The starting design was a 77-residue minibinder that laid two helices and their connecting loop against a DUF559 domain-containing protein from a Bacteroidales bacterium.

Target sequence: MPRCHYKSYKGIVSLARGLRRNQTPSEDMIWQLLRKKRISGYKFLRQHPLFYKIDGERIEFFIADFYCAGLKLVIEVDGPVHKKRGIYDSIRDSKLNNKGIMVVRILNEELADINYAISKLTQIISQRETEISCMQ

Starting design: MKLKLLTGNFDPQELFENLAELVDDDEDDDQEEAEEIFLILQQKYEKYGKDSDDLHIYEIKGYTFILQKNKIYVIEQ

A model of the two together, with the target as the first chain:
Amino acid sequence: MPRCHYKSYKGIVSLARGLRRNQTPSEDMIWQLLRKKRISGYKFLRQHPLFYKIDGERIEFFIADFYCAGLKLVIEVDGPVHKKRGIYDSIRDSKLNNKGIMVVRILNEELADINYAISKLTQIISQRETEISCMQ
Amino acid sequence: MKLKLLTGNFDPQELFENLAELVDDDEDDDQEEAEEIFLILQQKYEKYGKDSDDLHIYEIKGYTFILQKNKIYVIEQ
């Protein structure tokens, strides 16, 4: 999602709720796999605002497809036009990385097989667990 | 009775994360419940809690929150 700035948290929450009501089939599949702490007991939030800068009256944020606070991990589902967003995604990732948040992207093609999707999500989560435990 | 600090200097990300954990979510609407509580607490913090020594207590959605000295707590059972 593009970066946005709003003057109120209410507007940001309203935007995130709209995205939740209109999730793509791929996003819904990942949510069904992640919800209820199904993968390794981690709680994920979906279409969740991450606030990275408050500059006077402006609140700058990104809306993460899926976020786990315990792992400081964002999982994004990339659509077919993700190549055109490369530089924009790099800037977004850098700002999240500065807050200790890792971003991992899953391509729509990787979700065609539900067993592979489960394996991919499990691998992402397990690798992040290892990284977090090495950081103390 | 214990107090759990939800945020020490009103960090909206920290507050959201702790509210989401507080509202255990086997259902799709519990994230929206956490957001609802967040918006109420954020508004109360701006009006009454920022840079104030006064103690304010709010009951929201069955939880008891305390605002004092730029901090927000919840009472745990």

The binder's first helix rested against target Leu45, His48 and Phe51, while its second ran along target Tyr9, Val13, Arg17 and Arg20. The acidic loop between them paired with target Arg35 and Lys37. All structures and outcomes here were computed, with each candidate judged by a predicted interface score rather than by experiment.

The first candidate carried E17A/Q31G. Binder Glu17 had bonded to target Tyr67 and Lys72, and binder Gln31 to the backbone of target Arg46. Predicted affinity hardly moved, so the start remained the working design. Both smaller residues only grazed the target, but new packing by binder Phe16 and Asp29 may have offset the losses.

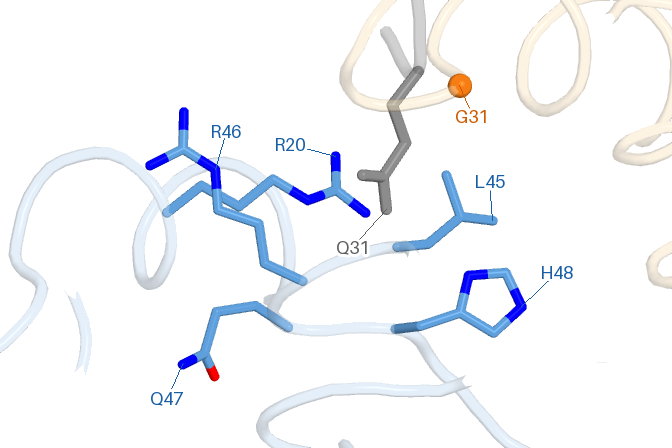
Q31G near target Arg20, Leu45 and Arg46, with the old side chain gray, the new residue orange and target residues blue. The close-ups each come from a single predicted structure, whose polar contacts are dashed; the text goes by what most predictions agree on, which may be fewer bonds.

Q13P/E35D replaced binder Gln13, which lay against target Leu50, and binder Glu35, which formed salt bridges with target Arg17 and Arg20. The candidate was inferior by the score and was dropped. Asp35 kept both bridges, while Pro13 met target Phe51 and binder Pro12 lost it. Proline may have disturbed the first helix, or the shorter acid may have paired less well.

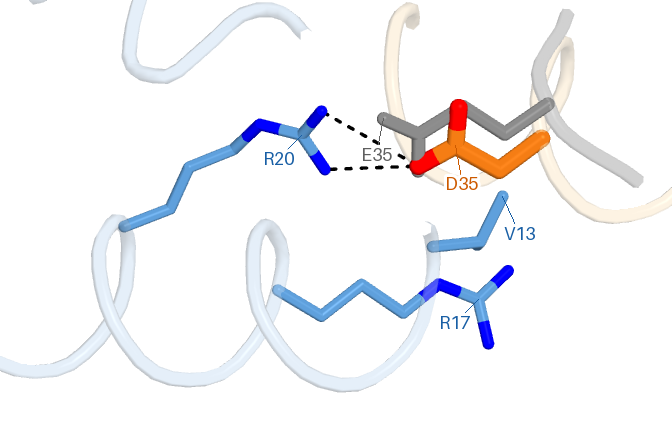
E35D beside target Val13, Arg17 and Arg20.

In Q31E/L39E, glutamates replaced binder Gln31, which touched target Arg20 and Leu45, and binder Leu39, which covered target Tyr9, Lys10 and Val13. Predicted affinity fell sharply, and neither was kept. Glu31 gained bonds to target Arg20 and His48, but Glu39 reached only target Lys10. Putting a charge on a largely nonpolar patch probably cost more than the new bonds returned.

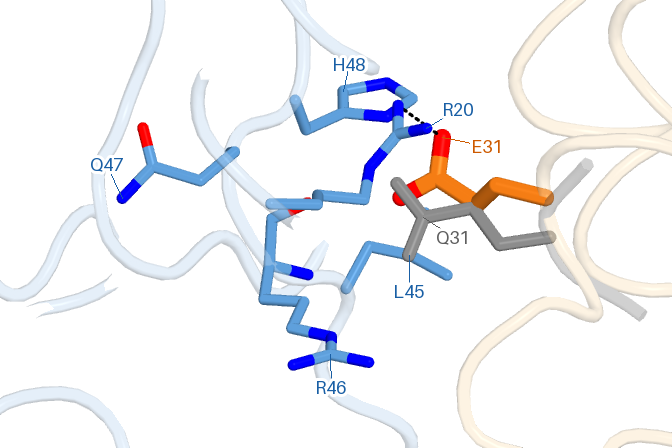
Q31E with target Arg20, Leu45 and His48.

E36D/Q42V shortened two side chains on the binder's second helix: Glu36, which skimmed target Arg17, and Gln42, which leaned on target Tyr9. The pair was expected to enhance affinity and entered the working design. Asp36 formed a salt bridge with target Arg17, Val42 stayed against the tyrosine, and binder Phe38 reached target Phe51. Either the added charge pair or a less polar neighbor for the ring could have helped.

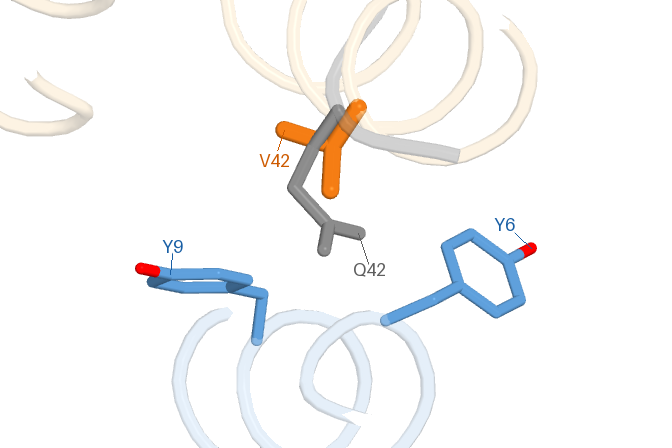
Q42V next to target Tyr6 and Tyr9.

Next, E35R/K50F altered binder Glu35, the partner of target Arg17 and Arg20, and binder Lys50, a loop residue just within reach of target Arg3. The result was far inferior by the score and was discarded. Arg35 bonded to the backbone of target Gln47 but sat close to both arginines, and Phe50 made no lasting contact. Repulsion between like charges was the likeliest cause.

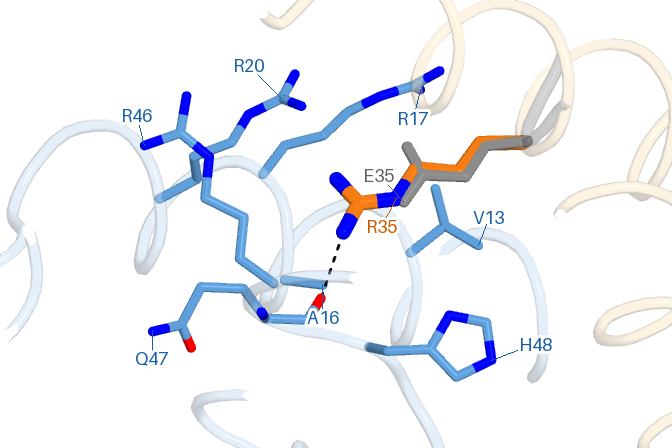
E35R among target Val13, Arg17, Arg20 and Gln47.

F16V/Q43N trimmed binder Phe16, seated on target His48, Pro49 and Phe51, and binder Gln43, which touched target Tyr6. The score did not separate this candidate from the working design, which stood. Val16 retained only target His48, and Asn43 left the interface. The contacts did not explain why these losses were tolerated.

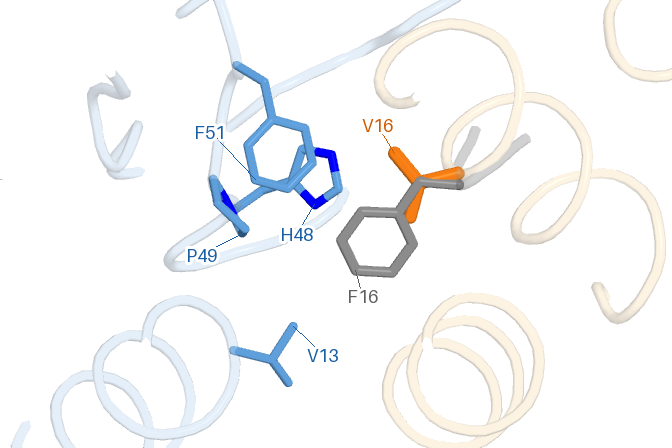
F16V facing target His48, Pro49 and Phe51.

Q31E/L55P changed binder Gln31, hydrogen-bonded to the backbone of target Arg46, along with binder Leu55, a loop residue outside the interface. Predicted affinity stayed about level, and the pair was not adopted. The binder shifted, with Glu31 bridging to target Lys43 and binder Phe16 leaving target Pro49 and Phe51. Tolerance of Q31E suggested that L39E had caused the earlier fall, although the poses differed.

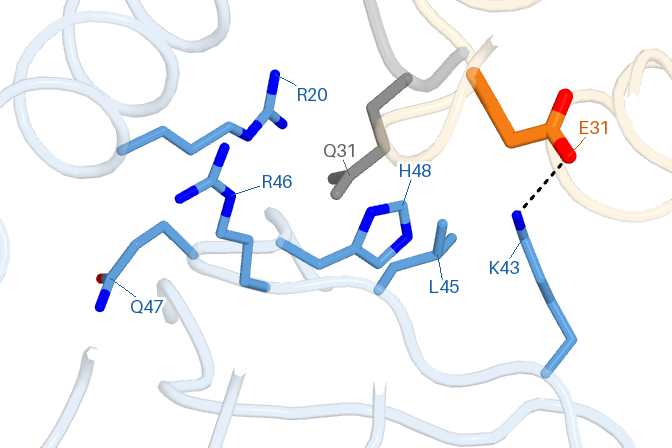
Q31E near target Arg20, Lys43, Leu45 and Arg46.

The substitutions E27Q/E46H removed two binder acids. Glu27 had no regular partner, whereas Glu46 bonded to the backbone of target His5 and Tyr6. Little change in affinity was expected, and the working design was retained. Gln27 remained free and His46 only brushed target Tyr9, so those backbone bonds probably contributed little.

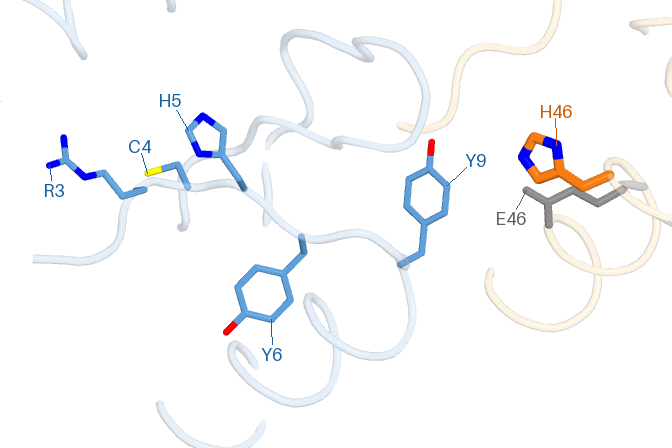
E46H alongside target His5, Tyr6 and Tyr9.

E32L/D36E changed two binder residues that engaged target Arg17, Glu32 through packing and a backbone hydrogen bond, and Asp36 through a salt bridge. Predicted affinity fell, and the candidate was set aside. Leu32 still lay against the arginine without the hydrogen bond, and Glu36 scarcely reached it. Weaker polar pairing there was a plausible cause, though neither substitution was isolated.

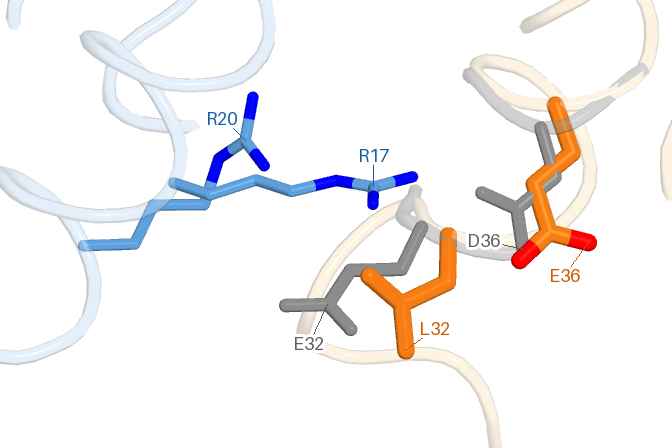
E32L and D36E with target Arg17 and Arg20.

F16L/D25N exchanged the ring of binder Phe16, on target His48, Pro49 and Phe51, and neutralized binder Asp25, which had no stable contact. Superior by the score, this candidate became the working design. Leu16 kept the same partners, and binder Ala20 and Val23 gained backbone hydrogen bonds to target Lys43. Leucine may have let the end of the helix settle more closely, although Asn25 could also have adjusted the loop.

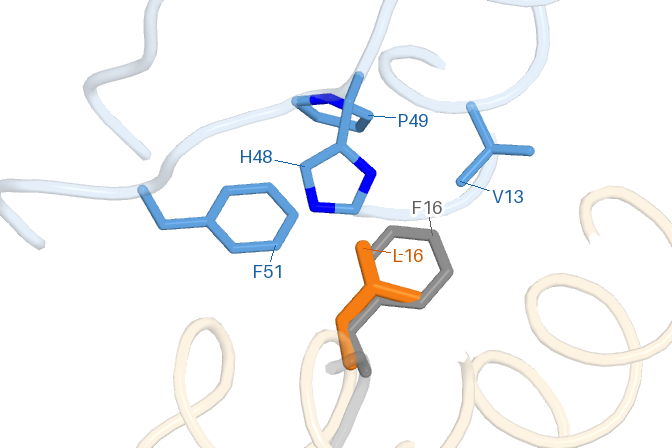
F16L against target His48, Pro49 and Phe51.

With D24F/D36E, the affected salt bridges ran from binder Asp24 to target Lys37 and Lys43, and from binder Asp36 to target Arg17. The combination was expected to reduce affinity and was not carried forward. Glu36 held its bridge this time, but Phe24 merely rested on target Lys43, which lost its bond to binder Val23. This pointed to the loss of the loop's charge pairs.

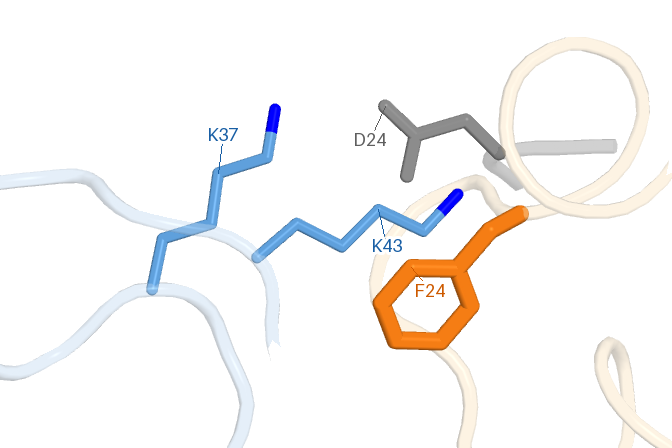
D24F beside target Lys37 and Lys43.

E17D/E46W involved both helices. Binder Glu17 contacted target Tyr67, Ala69 and Lys72, while binder Glu46 by now only grazed target Tyr9. Predicted affinity rose, and both substitutions joined the working design. Asp17 hydrogen-bonded to target His48, Trp46 lay against target Arg3 and His5, and binder Gln13 gained a bond to the backbone of target Pro49. The broad indole may have extended the interface, and the shorter acid may have seated the first helix better; their shares could not be separated.

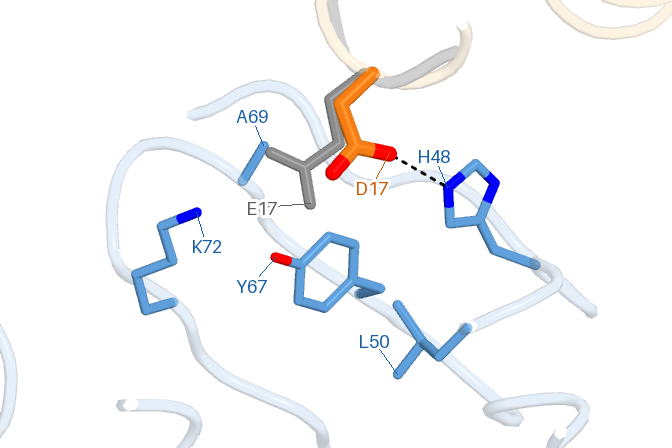
E17D amid target His48, Tyr67, Ala69 and Lys72.

K69N/K71N replaced binder Lys69 and Lys71, in a loop and a strand, neither in sustained contact with the target. The candidate was comparable by the score and was not kept. The asparagines also stayed clear of the target, which probably explained the indifference.

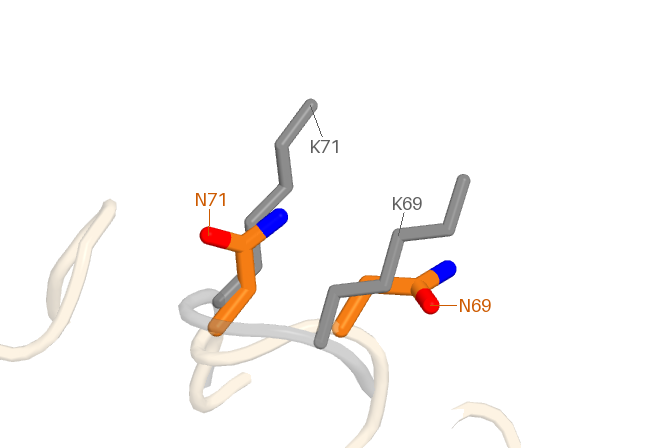
K69N and K71N, with no target residue near enough to draw.

In D26E/E35K, the outgoing binder residues were Asp26, against target Lys36, and Glu35, bridged to target Arg17 and Arg20. A steep fall in predicted affinity ruled the pair out. Glu26 made a backbone hydrogen bond with target Lys36, but Lys35 kept only its contact with target Val13. As with arginine, a positive side chain here appeared poorly suited to the basic surface.

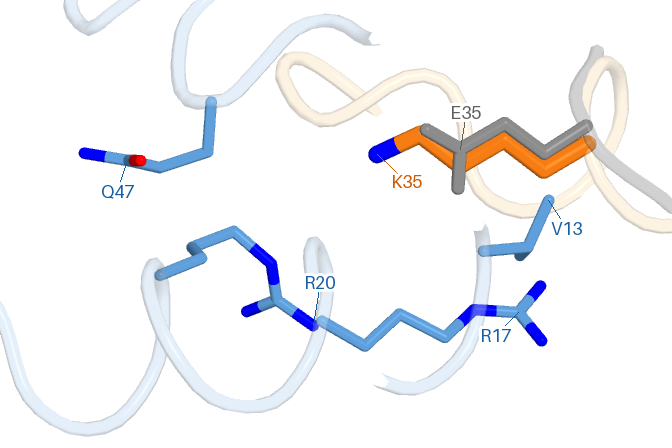
E35K opposite target Val13, Arg17 and Arg20.

Q31I/L39S replaced binder Gln31, which met target Arg20, Leu45 and Arg46, and binder Leu39, which spanned target Tyr6, Tyr9, Lys10 and Val13. It was expected to reduce affinity greatly and was rejected. Ile31 touched only target Arg20, Ser39 hardly reached its patch, and the backbone bonds to target Lys43 disappeared. Since position 31 had tolerated even glycine, losing the leucine was the more likely cause, although isoleucine may have added to it.

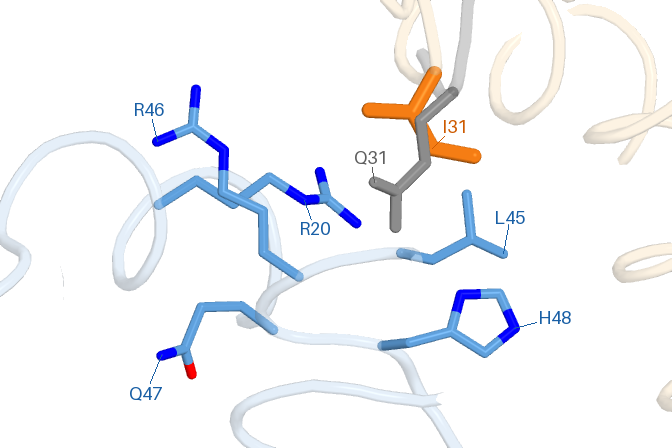
Q31I near target Arg20, Leu45 and Arg46.

E32I/E35L put hydrophobic side chains in place of binder Glu32 and Glu35, both engaged with target Arg17 and Arg20. By the score it was markedly inferior, leaving the working design unchanged. Leu35 nestled against target Val13, Arg17 and Pro49, while Ile32 made only glancing contact. Nonpolar packing apparently could not replace the lost salt bridges.

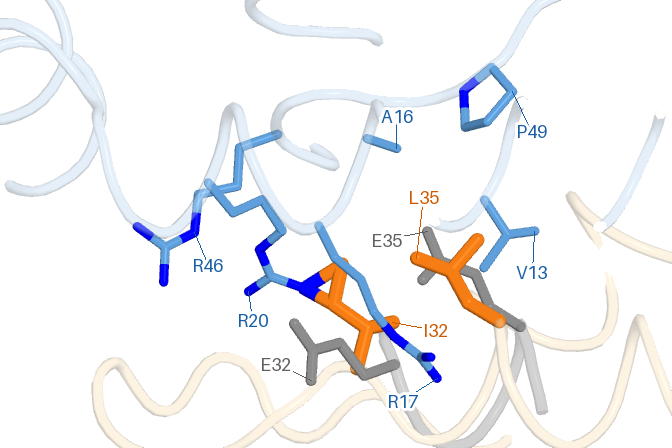
E35L and E32I with target Val13, Arg17, Arg20 and Pro49.

A20R/W46R introduced arginines at binder Ala20, which bonded through its backbone to target Lys43 and touched target Leu45, and at binder Trp46, which covered target Arg3 and His5. Predicted affinity fell far, and neither was retained. Arg20 of the binder preserved the alanine's contacts but brought positive charge near target Lys43, while binder Arg46 only skimmed target Tyr9. Repulsion and lost aromatic packing may both have contributed.

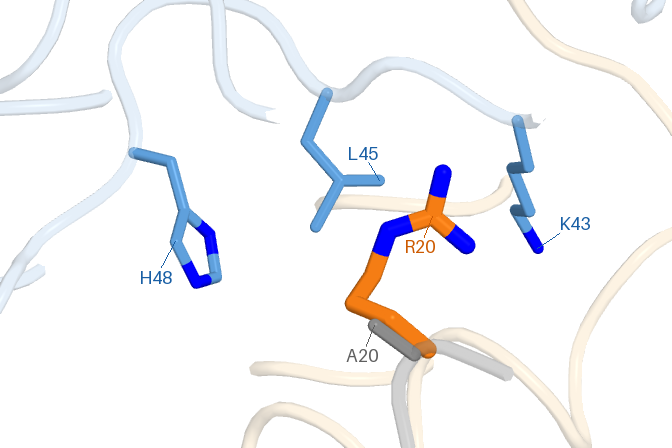
A20R next to target Lys43, Leu45 and His48.

The best design overall combined E36D/Q42V, F16L/D25N and E17D/E46W. It was far superior to the start by the score, and its interface was predicted with confidence.

Final design: MKLKLLTGNFDPQELLDNLAELVDNDEDDDQEEAEDIFLILVQKYWKYGKDSDDLHIYEIKGYTFILQKNKIYVIEQ

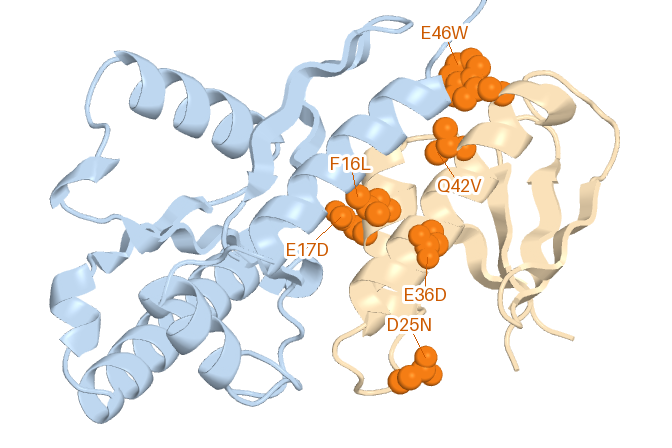
The final complex, with the target pale blue, the binder pale orange and side chains that differ from the start as orange spheres.

Against this target, the predictions favored acidic side chains facing the basic residues, flanked by hydrophobic packing. Binder Glu35 was the clearest case: every candidate that changed it scored lower, and much lower when the negative charge was removed. Binder Glu32 and Asp36 supported it around target Arg17 and Arg20, and binder Asp24 tied the loop to target Lys37 and Lys43.

For packing, the predictions favored binder Leu39 over target Tyr9 and Val13, and binder Leu16 over target His48, Pro49 and Phe51. The binder's nonpolar Val42, aromatic Trp46 and short, acidic Asp17 also accompanied gains, though each, like Leu16 and Asp36, arrived in a pair. Binder positions 31, 43, 69 and 71 tolerated some change. The predictions argued against positive charge at binder position 20 or 35, a polar or charged replacement for Leu39, and hydrophobic residues in place of the acids at 24, 32 and 35.